Q: How does a nanobody grip a helical surface where greasy methionine, leucine and phenylalanine side chains lie among arginines and carboxylates? The target is late competence development protein ComFB from Chamaesiphon.

Target: MLPSEQILMWQQLFTRLSDLPSDSIPELKVSLRQTIDFFESEILTQDLDLPEPLAGKIRSYATESYRLLRLLPMDVMFMAAARNPTTVRQRRQAYQEKLTLSLEYCQAAIASLQS

Starting nanobody: QVQLVESGGGLVQTGDSLRLSCAASGRTSSITHAGWFRQAPGKERELVAAIVVRDGITYYADFAKGRFTISRDNAKNMLYLRMSSLKPEDTAVYYCAARLAFDYTDYDDPFHYWGQGTQVTVSS

In silico complex, binder last:
Amino acid sequence: MLPSEQILMWQQLFTRLSDLPSDSIPELKVSLRQTIDFFESEILTQDLDLPEPLAGKIRSYATESYRLLRLLPMDVMFMAAARNPTTVRQRRQAYQEKLTLSLEYCQAAIASLQS
Amino acid sequence: QVQLVESGGGLVQTGDSLRLSCAASGRTSSITHAGWFRQAPGKERELVAAIVVRDGITYYADFAKGRFTISRDNAKNMLYLRMSSLKPEDTAVYYCAARLAFDYTDYDDPFHYWGQGTQVTVSS
Repeated sequence: MLPSEQILMWQQLFTRLSDLPSDSIPELKVSLRQTIDFFESEILTQDLDLPEPLAGKIRSYATESYRLLRLLPMDVMFMAAARNPTTVRQRRQAYQEKLTLSLEYCQAAIASLQS
Repeated sequence: QVQLVESGGGLVQTGDSLRLSCAASGRTSSITHAGWFRQAPGKERELVAAIVVRDGITYYADFAKGRFTISRDNAKNMLYLRMSSLKPEDTAVYYCAARLAFDYTDYDDPFHYWGQGTQVTVSS
């Protein structure tokens, strides 16, 4: 995958994460699943046609992004299943923190590819 | 594809402990998430606990916290649910479930693969 194509994929990931629904758990589950599927198919599995050390840096951003993307669905599912309002707030906060960090990794990957 | 088979259910008394097991076969290296759900008669299936496989991070429903422990044996492809201080309301069919990486199905539920279930009955 060319650097310009990688920039587009990371920009699309950023947009998908930014557009995740905030008001509907069923819609959030679907959108998050589609976002993870996109990441797996278009970012995680792609061979990088980049020189080192840039290739290693992008692989690190992909690894850390995938770690967060594996955790987000659990925050959502357990928030949706919670019977205790305190638990709902704690799960929502954990979700928001990971989402923010995921967006930061997208921006870092794009910045690295553009330099 | 992955196949999941639960075992370890049975009839126990209030206050007892029980360990459920789930054996996975097939594309087990692709499992990203594994979990336990339960369904009591006349009720909807509910999430009990989950583990994010590569990270080892565990999640529990409120009713399970402090009483249930999810764990995984990576070498054996086994998922466990240790249940302690069992109550009659824990009576249910317990299901093992998994999500695989690179399985691009359009489901509402992140878990795609399910076992047949194992019955747990807790008498007073």

A: It has to cover the nonpolar patch while accommodating the charges around it. All structures and binding outcomes here are model predictions, not experimental findings. Numbering runs sequentially along each chain, with no antibody scheme. Mutations are in the binder, and the residues they contact belong to the target.

Q: In CDR3, Asp103 hydrogen-bonds through its backbone to Arg33, and Thr105 grazes Arg33 and Asp37. What do Asp103Ser and Thr105Ile do together?

A: The mutant ranks far worse than the start, and no reliable pose emerges. Neither mutation can be singled out.

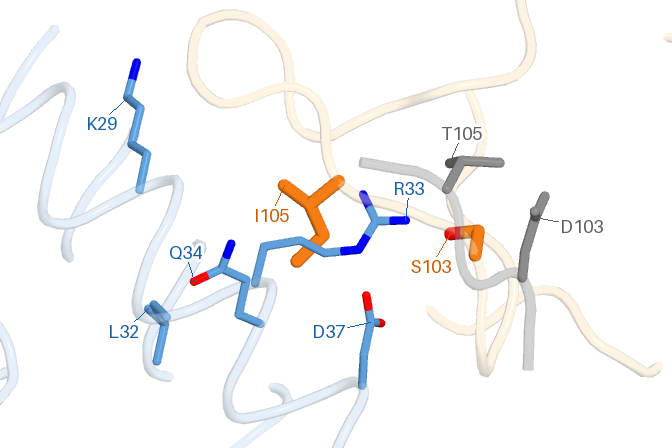
Asp103Ser and Thr105Ile on the starting pose near Arg33 and Asp37, with old side chains gray, new ones orange and target residues blue. Only one of the repeated predictions is pictured each time, with dashes for its possible hydrogen bonds; the text goes by what most predictions agree on, which may be fewer bonds.

Q: Tyr104, also in CDR3, rests against Asp37 and Ser41. What about Tyr104Arg?

A: Predicted affinity is much lower, and the pose is uncertain. Arginine might seem suited to Asp37, but the target's Arg33 is also nearby and may repel it.

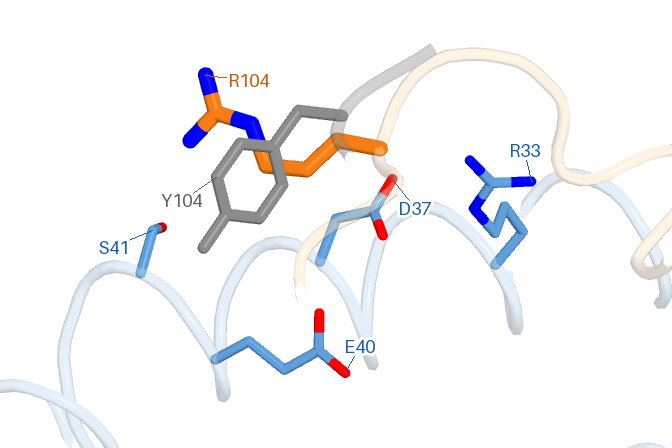
Tyr104Arg on the starting pose, with Arg33, Asp37, Glu40 and Ser41.

Q: Tyr59 in CDR2 covers Leu71, Met74, Asp75 and Phe78, while Phe111 in CDR3 meets Met74 and Met77. How do Tyr59Ser and Phe111Tyr fare?

A: They underperform badly in silico, with no dependable pose. Removing one ring from the nonpolar patch and adding a hydroxyl to the other could each be costly.

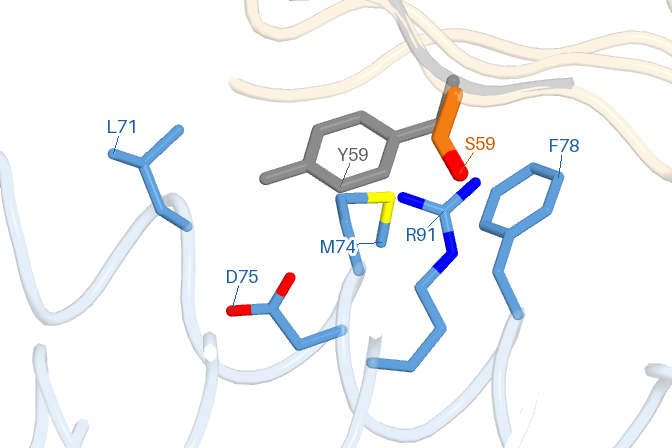
Tyr59Ser on the starting pose, with Leu71, Met74, Asp75 and Phe78.

Q: Back at Asp103, with its backbone bond to Arg33, what does Asp103Val do?

A: The modelled interface improves, making this the running best. Val103 only brushes Asp37, while the binder's Asp108 gains packing against Val30. Removing a negative charge near Asp37 may help, and the lost bond is evidently dispensable.

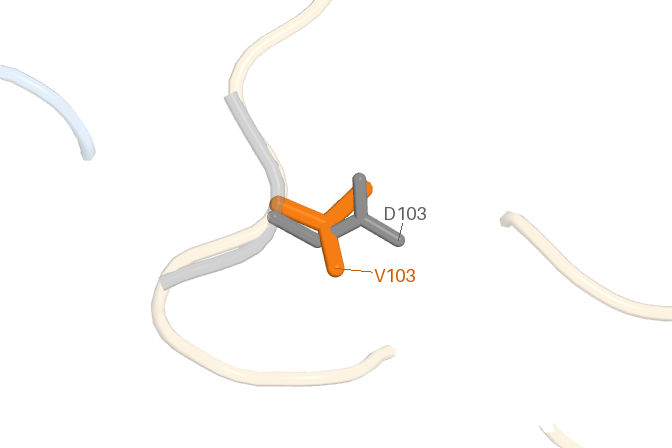
Asp103Val, with no target residue close enough to draw.

Q: Phe102 in CDR3 lies against Glu40, Leu44 and Thr45, with a backbone hydrogen bond to Glu40. What if Phe102Tyr accompanies Tyr104Asn, at the contact with Asp37 and Ser41?

A: The pair ranks far below the running best and yields no trustworthy pose, so contacts cannot say which mutation matters.

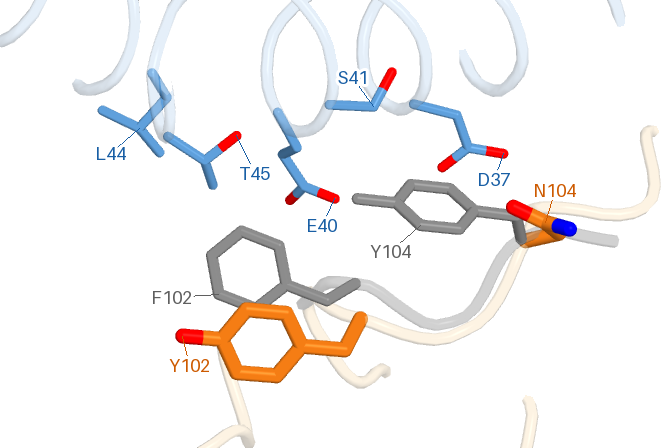
Phe102Tyr and Tyr104Asn on the running best's pose, near Asp37, Glu40 and Leu44.

Q: In CDR3, Ala101 skims Glu40 and Tyr66, and Pro110 touches Met77. What comes of Ala101Arg with Pro110Phe?

A: Predicted affinity is higher, and both are carried forward. Phe110 spans Pro73, Met74 and Met77, whereas Arg101 stays peripheral. The binder's Asp108 trades Val30 for a backbone bond to Arg33, its Phe37 leaves Met77, and its Arg99 loses a salt bridge to Glu40. Broader nonpolar cover is a plausible reason, though neither mutation is isolated.

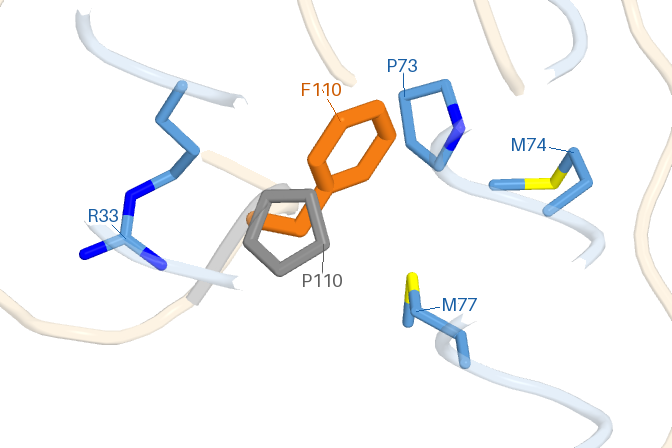
Pro110Phe with Arg33, Pro73, Met74 and Met77.

Q: Asp108 in CDR3 now holds Arg33 by a salt bridge and that backbone bond. What about Asp108Glu?

A: The ranking is essentially unchanged, so the running best stands. Glu108 hardly reaches Arg33, suggesting that those bonds contribute little overall.

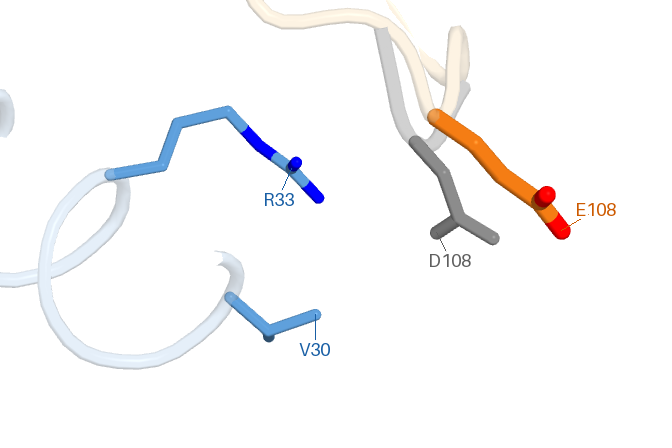
Asp108Glu with Val30 and Arg33.

Q: In CDR2, Arg54 leans on Arg70 despite their like charges, and Asp55 forms a salt bridge with it. How do Arg54Tyr and Asp55Tyr compare?

A: Predicted affinity stays about level, and neither is kept. Tyr54 makes scant contact, but Tyr55 lies along Arg67 and Arg70 and hydrogen-bonds to the latter. The binder's Glu46 also loses its salt bridge to Arg83. Gains and losses may cancel.

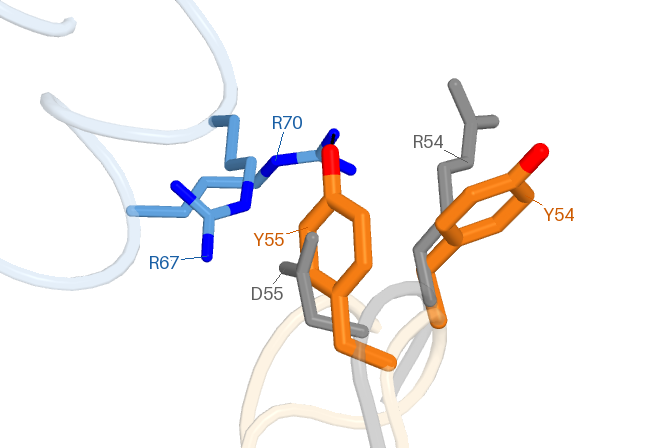
Arg54Tyr and Asp55Tyr with Arg67 and Arg70.

Q: What if Asp108Gly removes the side chain that pairs with Arg33?

A: The mutant performs about the same in silico and is set aside. Gly108 scarcely meets Arg33, which bonds to the backbone of the binder's Thr105 instead. The loop seems to have interchangeable ways of holding this arginine.

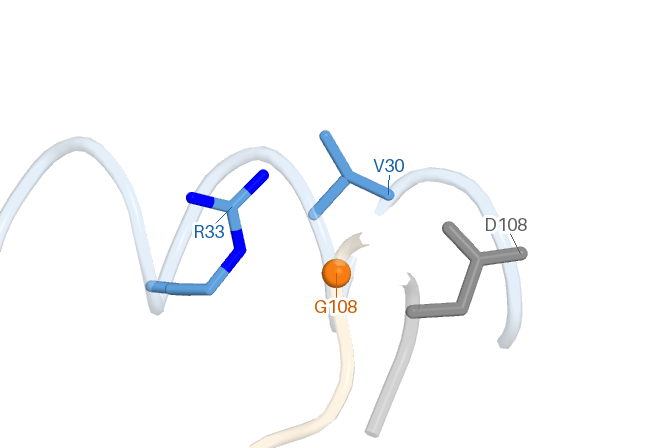
Asp108Gly with Val30 and Arg33.

Q: Arg99 in CDR3 forms a salt bridge with Asp37. What happens with Arg99Lys?

A: The modelled interface deteriorates. Lys99 loses the bridge and only grazes Glu40, while the backbone bond to Arg33 passes from the binder's Asp108 to its Tyr107. Charge alone seems insufficient, and arginine's reach and broad guanidinium group probably matter.

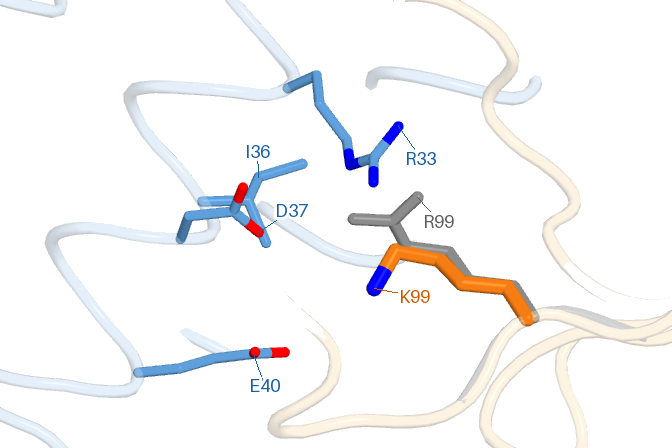
Arg99Lys with Arg33, Ile36, Asp37 and Glu40.

Q: And Asp55Arg, at the salt bridge with Arg70?

A: It ranks far worse. Arg55 sits near Arg67, and the binder's Val52 loses Arg70 while its Thr32 gains that contact. Since the double tyrosine mutant tolerates losing the acid, repulsion between positive charges is the likelier cause.

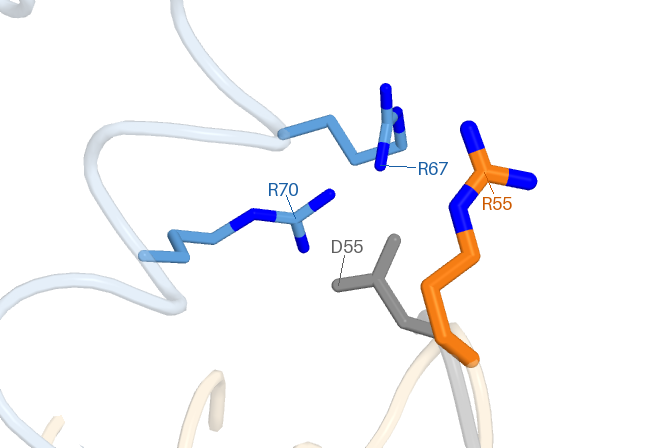
Asp55Arg with Arg67 and Arg70.

Q: Phe110 covers Pro73, Met74 and Met77. What does Phe110Ser do?

A: Predicted affinity is far lower, with no settled pose. A small polar side chain presumably leaves this greasy surface uncovered, which supports a real role for the ring.

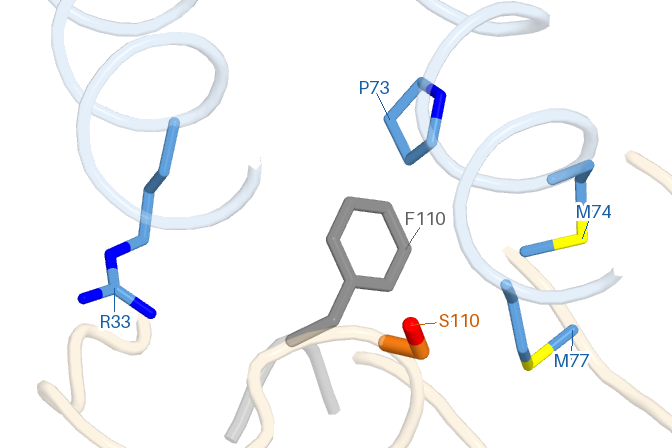
Phe110Ser with Pro73, Met74 and Met77.

Q: Arg54 lies against Arg70, and Phe111 now rests on Met77. What about Arg54Asn with Phe111Ser?

A: The mutant underperforms severely in silico and cannot be placed reliably. Losing the ring at Met77 is a reasonable suspect, since position 54 has already tolerated tyrosine, but the effects are not separated.

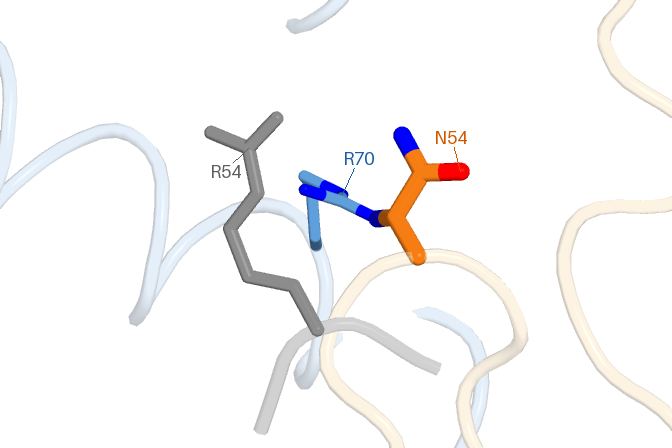
Arg54Asn with Arg70.

Q: Tyr59 now contacts Met74, Phe78 and Arg91. How does Tyr59Leu fare?

A: It ranks much worse, without a convincing pose. Leucine is hydrophobic too, so the site probably needs more: tyrosine's flat ring, its length or its hydroxyl.

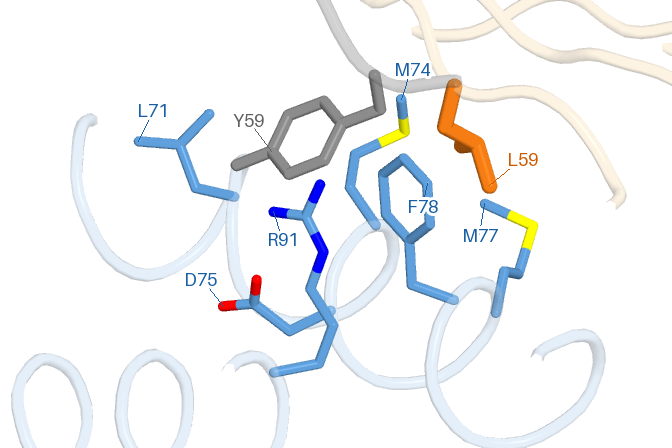
Tyr59Leu with Met74, Phe78 and Arg91.

Q: Phe102 touches Glu40 and Thr45 and keeps its backbone bond to Glu40. What is the effect of Phe102Gly?

A: This mutant outperforms the running best in silico and replaces it. Gly102 barely reaches Glu40, but the binder's Arg99 regains its salt bridge there and its Arg101 packs against the same glutamate. The binder's Asp108 returns from Arg33 to Val30. Less bulk and a more flexible backbone may let the arginines settle against the acidic helix.

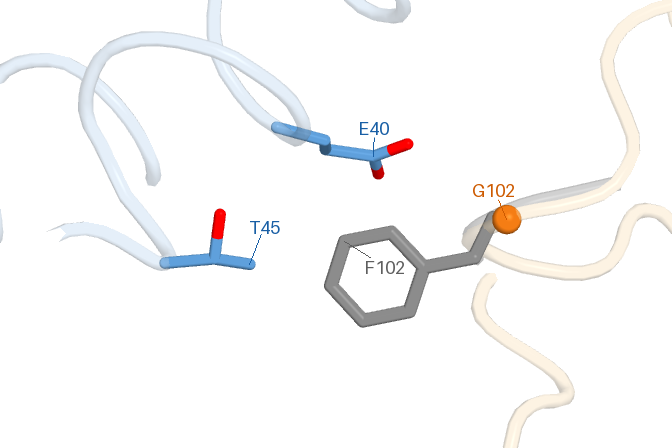
Phe102Gly with Glu40 and Thr45.

Q: Tyr104 rests on Asp37, and Tyr107 in CDR3 bonds to Arg33 through its backbone. What about Tyr104Phe with Tyr107Gln?

A: The modelled interface holds steady, and neither is adopted. Phe104 touches Asp37 and Ser41, and Gln107 keeps the backbone bond, which needs no particular side chain.

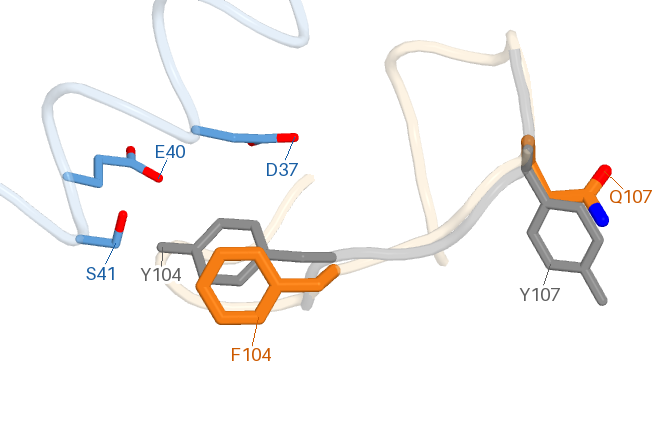
Tyr104Phe and Tyr107Gln near Asp37, Glu40 and Ser41.

Q: What if Tyr104His puts a smaller ring at the Asp37 contact?

A: Predicted affinity is about the same, so the running best remains. His104 has no persistent target contact, implying that this packing adds little here.

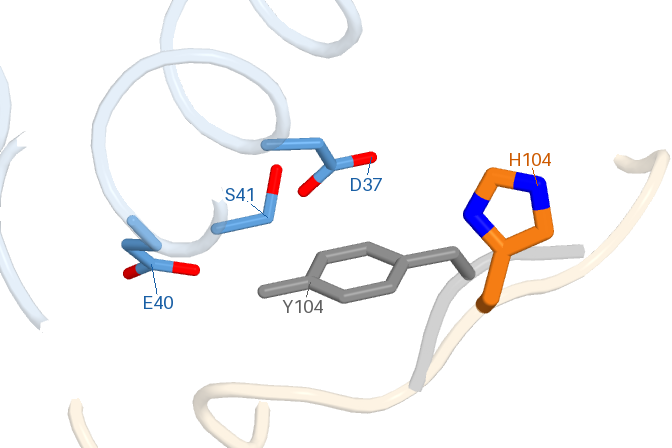
Tyr104His with Asp37, Glu40 and Ser41.

Q: And Tyr104Asn alone, at that same contact?

A: It ranks about level and is not kept. Asn104 also makes no lasting contact. This casts suspicion on Phe102Tyr in the earlier pair, although the surrounding loop has since changed.

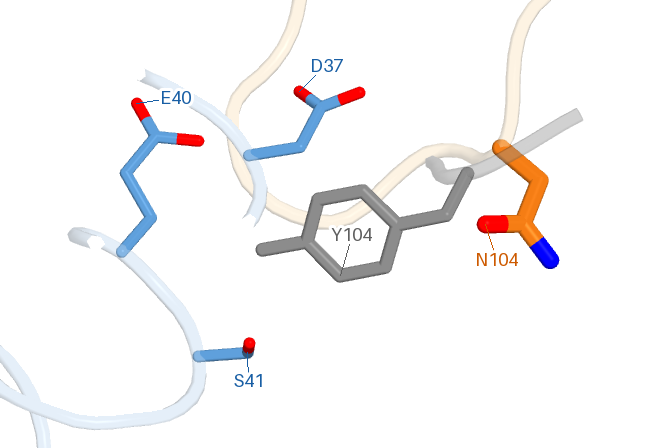
Tyr104Asn with Asp37, Glu40 and Ser41.

Q: Tyr59 meets Met74, Phe78 and Arg91, while Asp109 in CDR3 skims Arg33. What do Tyr59Lys and Asp109Leu do?

A: The modelled interface deteriorates. Lys59 keeps Met74 and Phe78 and adds a salt bridge to Asp75, and Leu109 makes a backbone bond to Arg33. However, the binder's Val52 loses Leu71, its Asp108 loses Val30 and its Phe110 loses Met74. The new bonds, and new packing on Met74 by the binder's Ala50 and Val52, apparently fail to compensate. Neither mutation can be blamed alone.

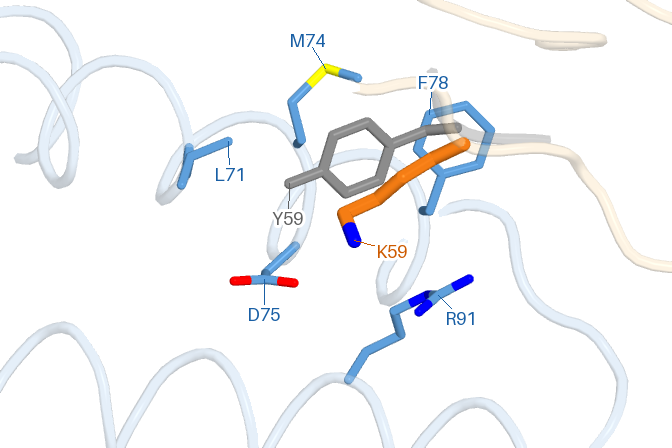
Tyr59Lys with Met74, Asp75, Phe78 and Arg91.

Q: Which design is best overall?

A: The one carrying Ala101Arg, Phe102Gly, Asp103Val and Pro110Phe. It ranks far better than the start, and its interface is predicted with confidence.

Final nanobody: QVQLVESGGGLVQTGDSLRLSCAASGRTSSITHAGWFRQAPGKERELVAAIVVRDGITYYADFAKGRFTISRDNAKNMLYLRMSSLKPEDTAVYYCAARLRGVYTDYDDFFHYWGQGTQVTVSS

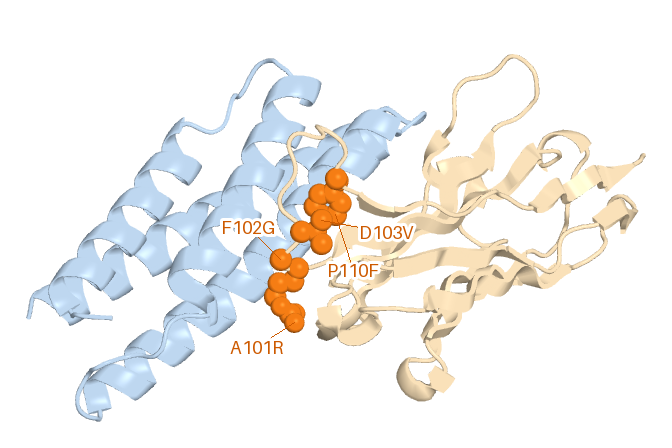
The final complex, with the target pale blue, the binder pale orange and side chains that differ from the start as orange spheres.

Q: What does this target want from a binder?

A: The predictions favor aromatic cover over the target's patch from Pro73 to Phe78, supplied by the binder's Tyr59, Phe110 and, less certainly, Phe111. The binder's His33, Leu47, Ala50, Val52 and Ile57 also pack on this helix, though they are untested.

At the target's Asp37 and Glu40, the predictions favor arginine at binder position 99, with glycine at 102 and valine at 103 in place of a ring and an acid. Facing the target's Arg67 and Arg70, binder position 55 suits aspartate, or tyrosine when paired with Tyr54. Binder positions 104, 107 and 108 appear more forgiving.

They disfavor arginine at binder position 55 and, in the starting loop, at 104, along with lysine at 99, serine at 110 and replacing the ring at 59.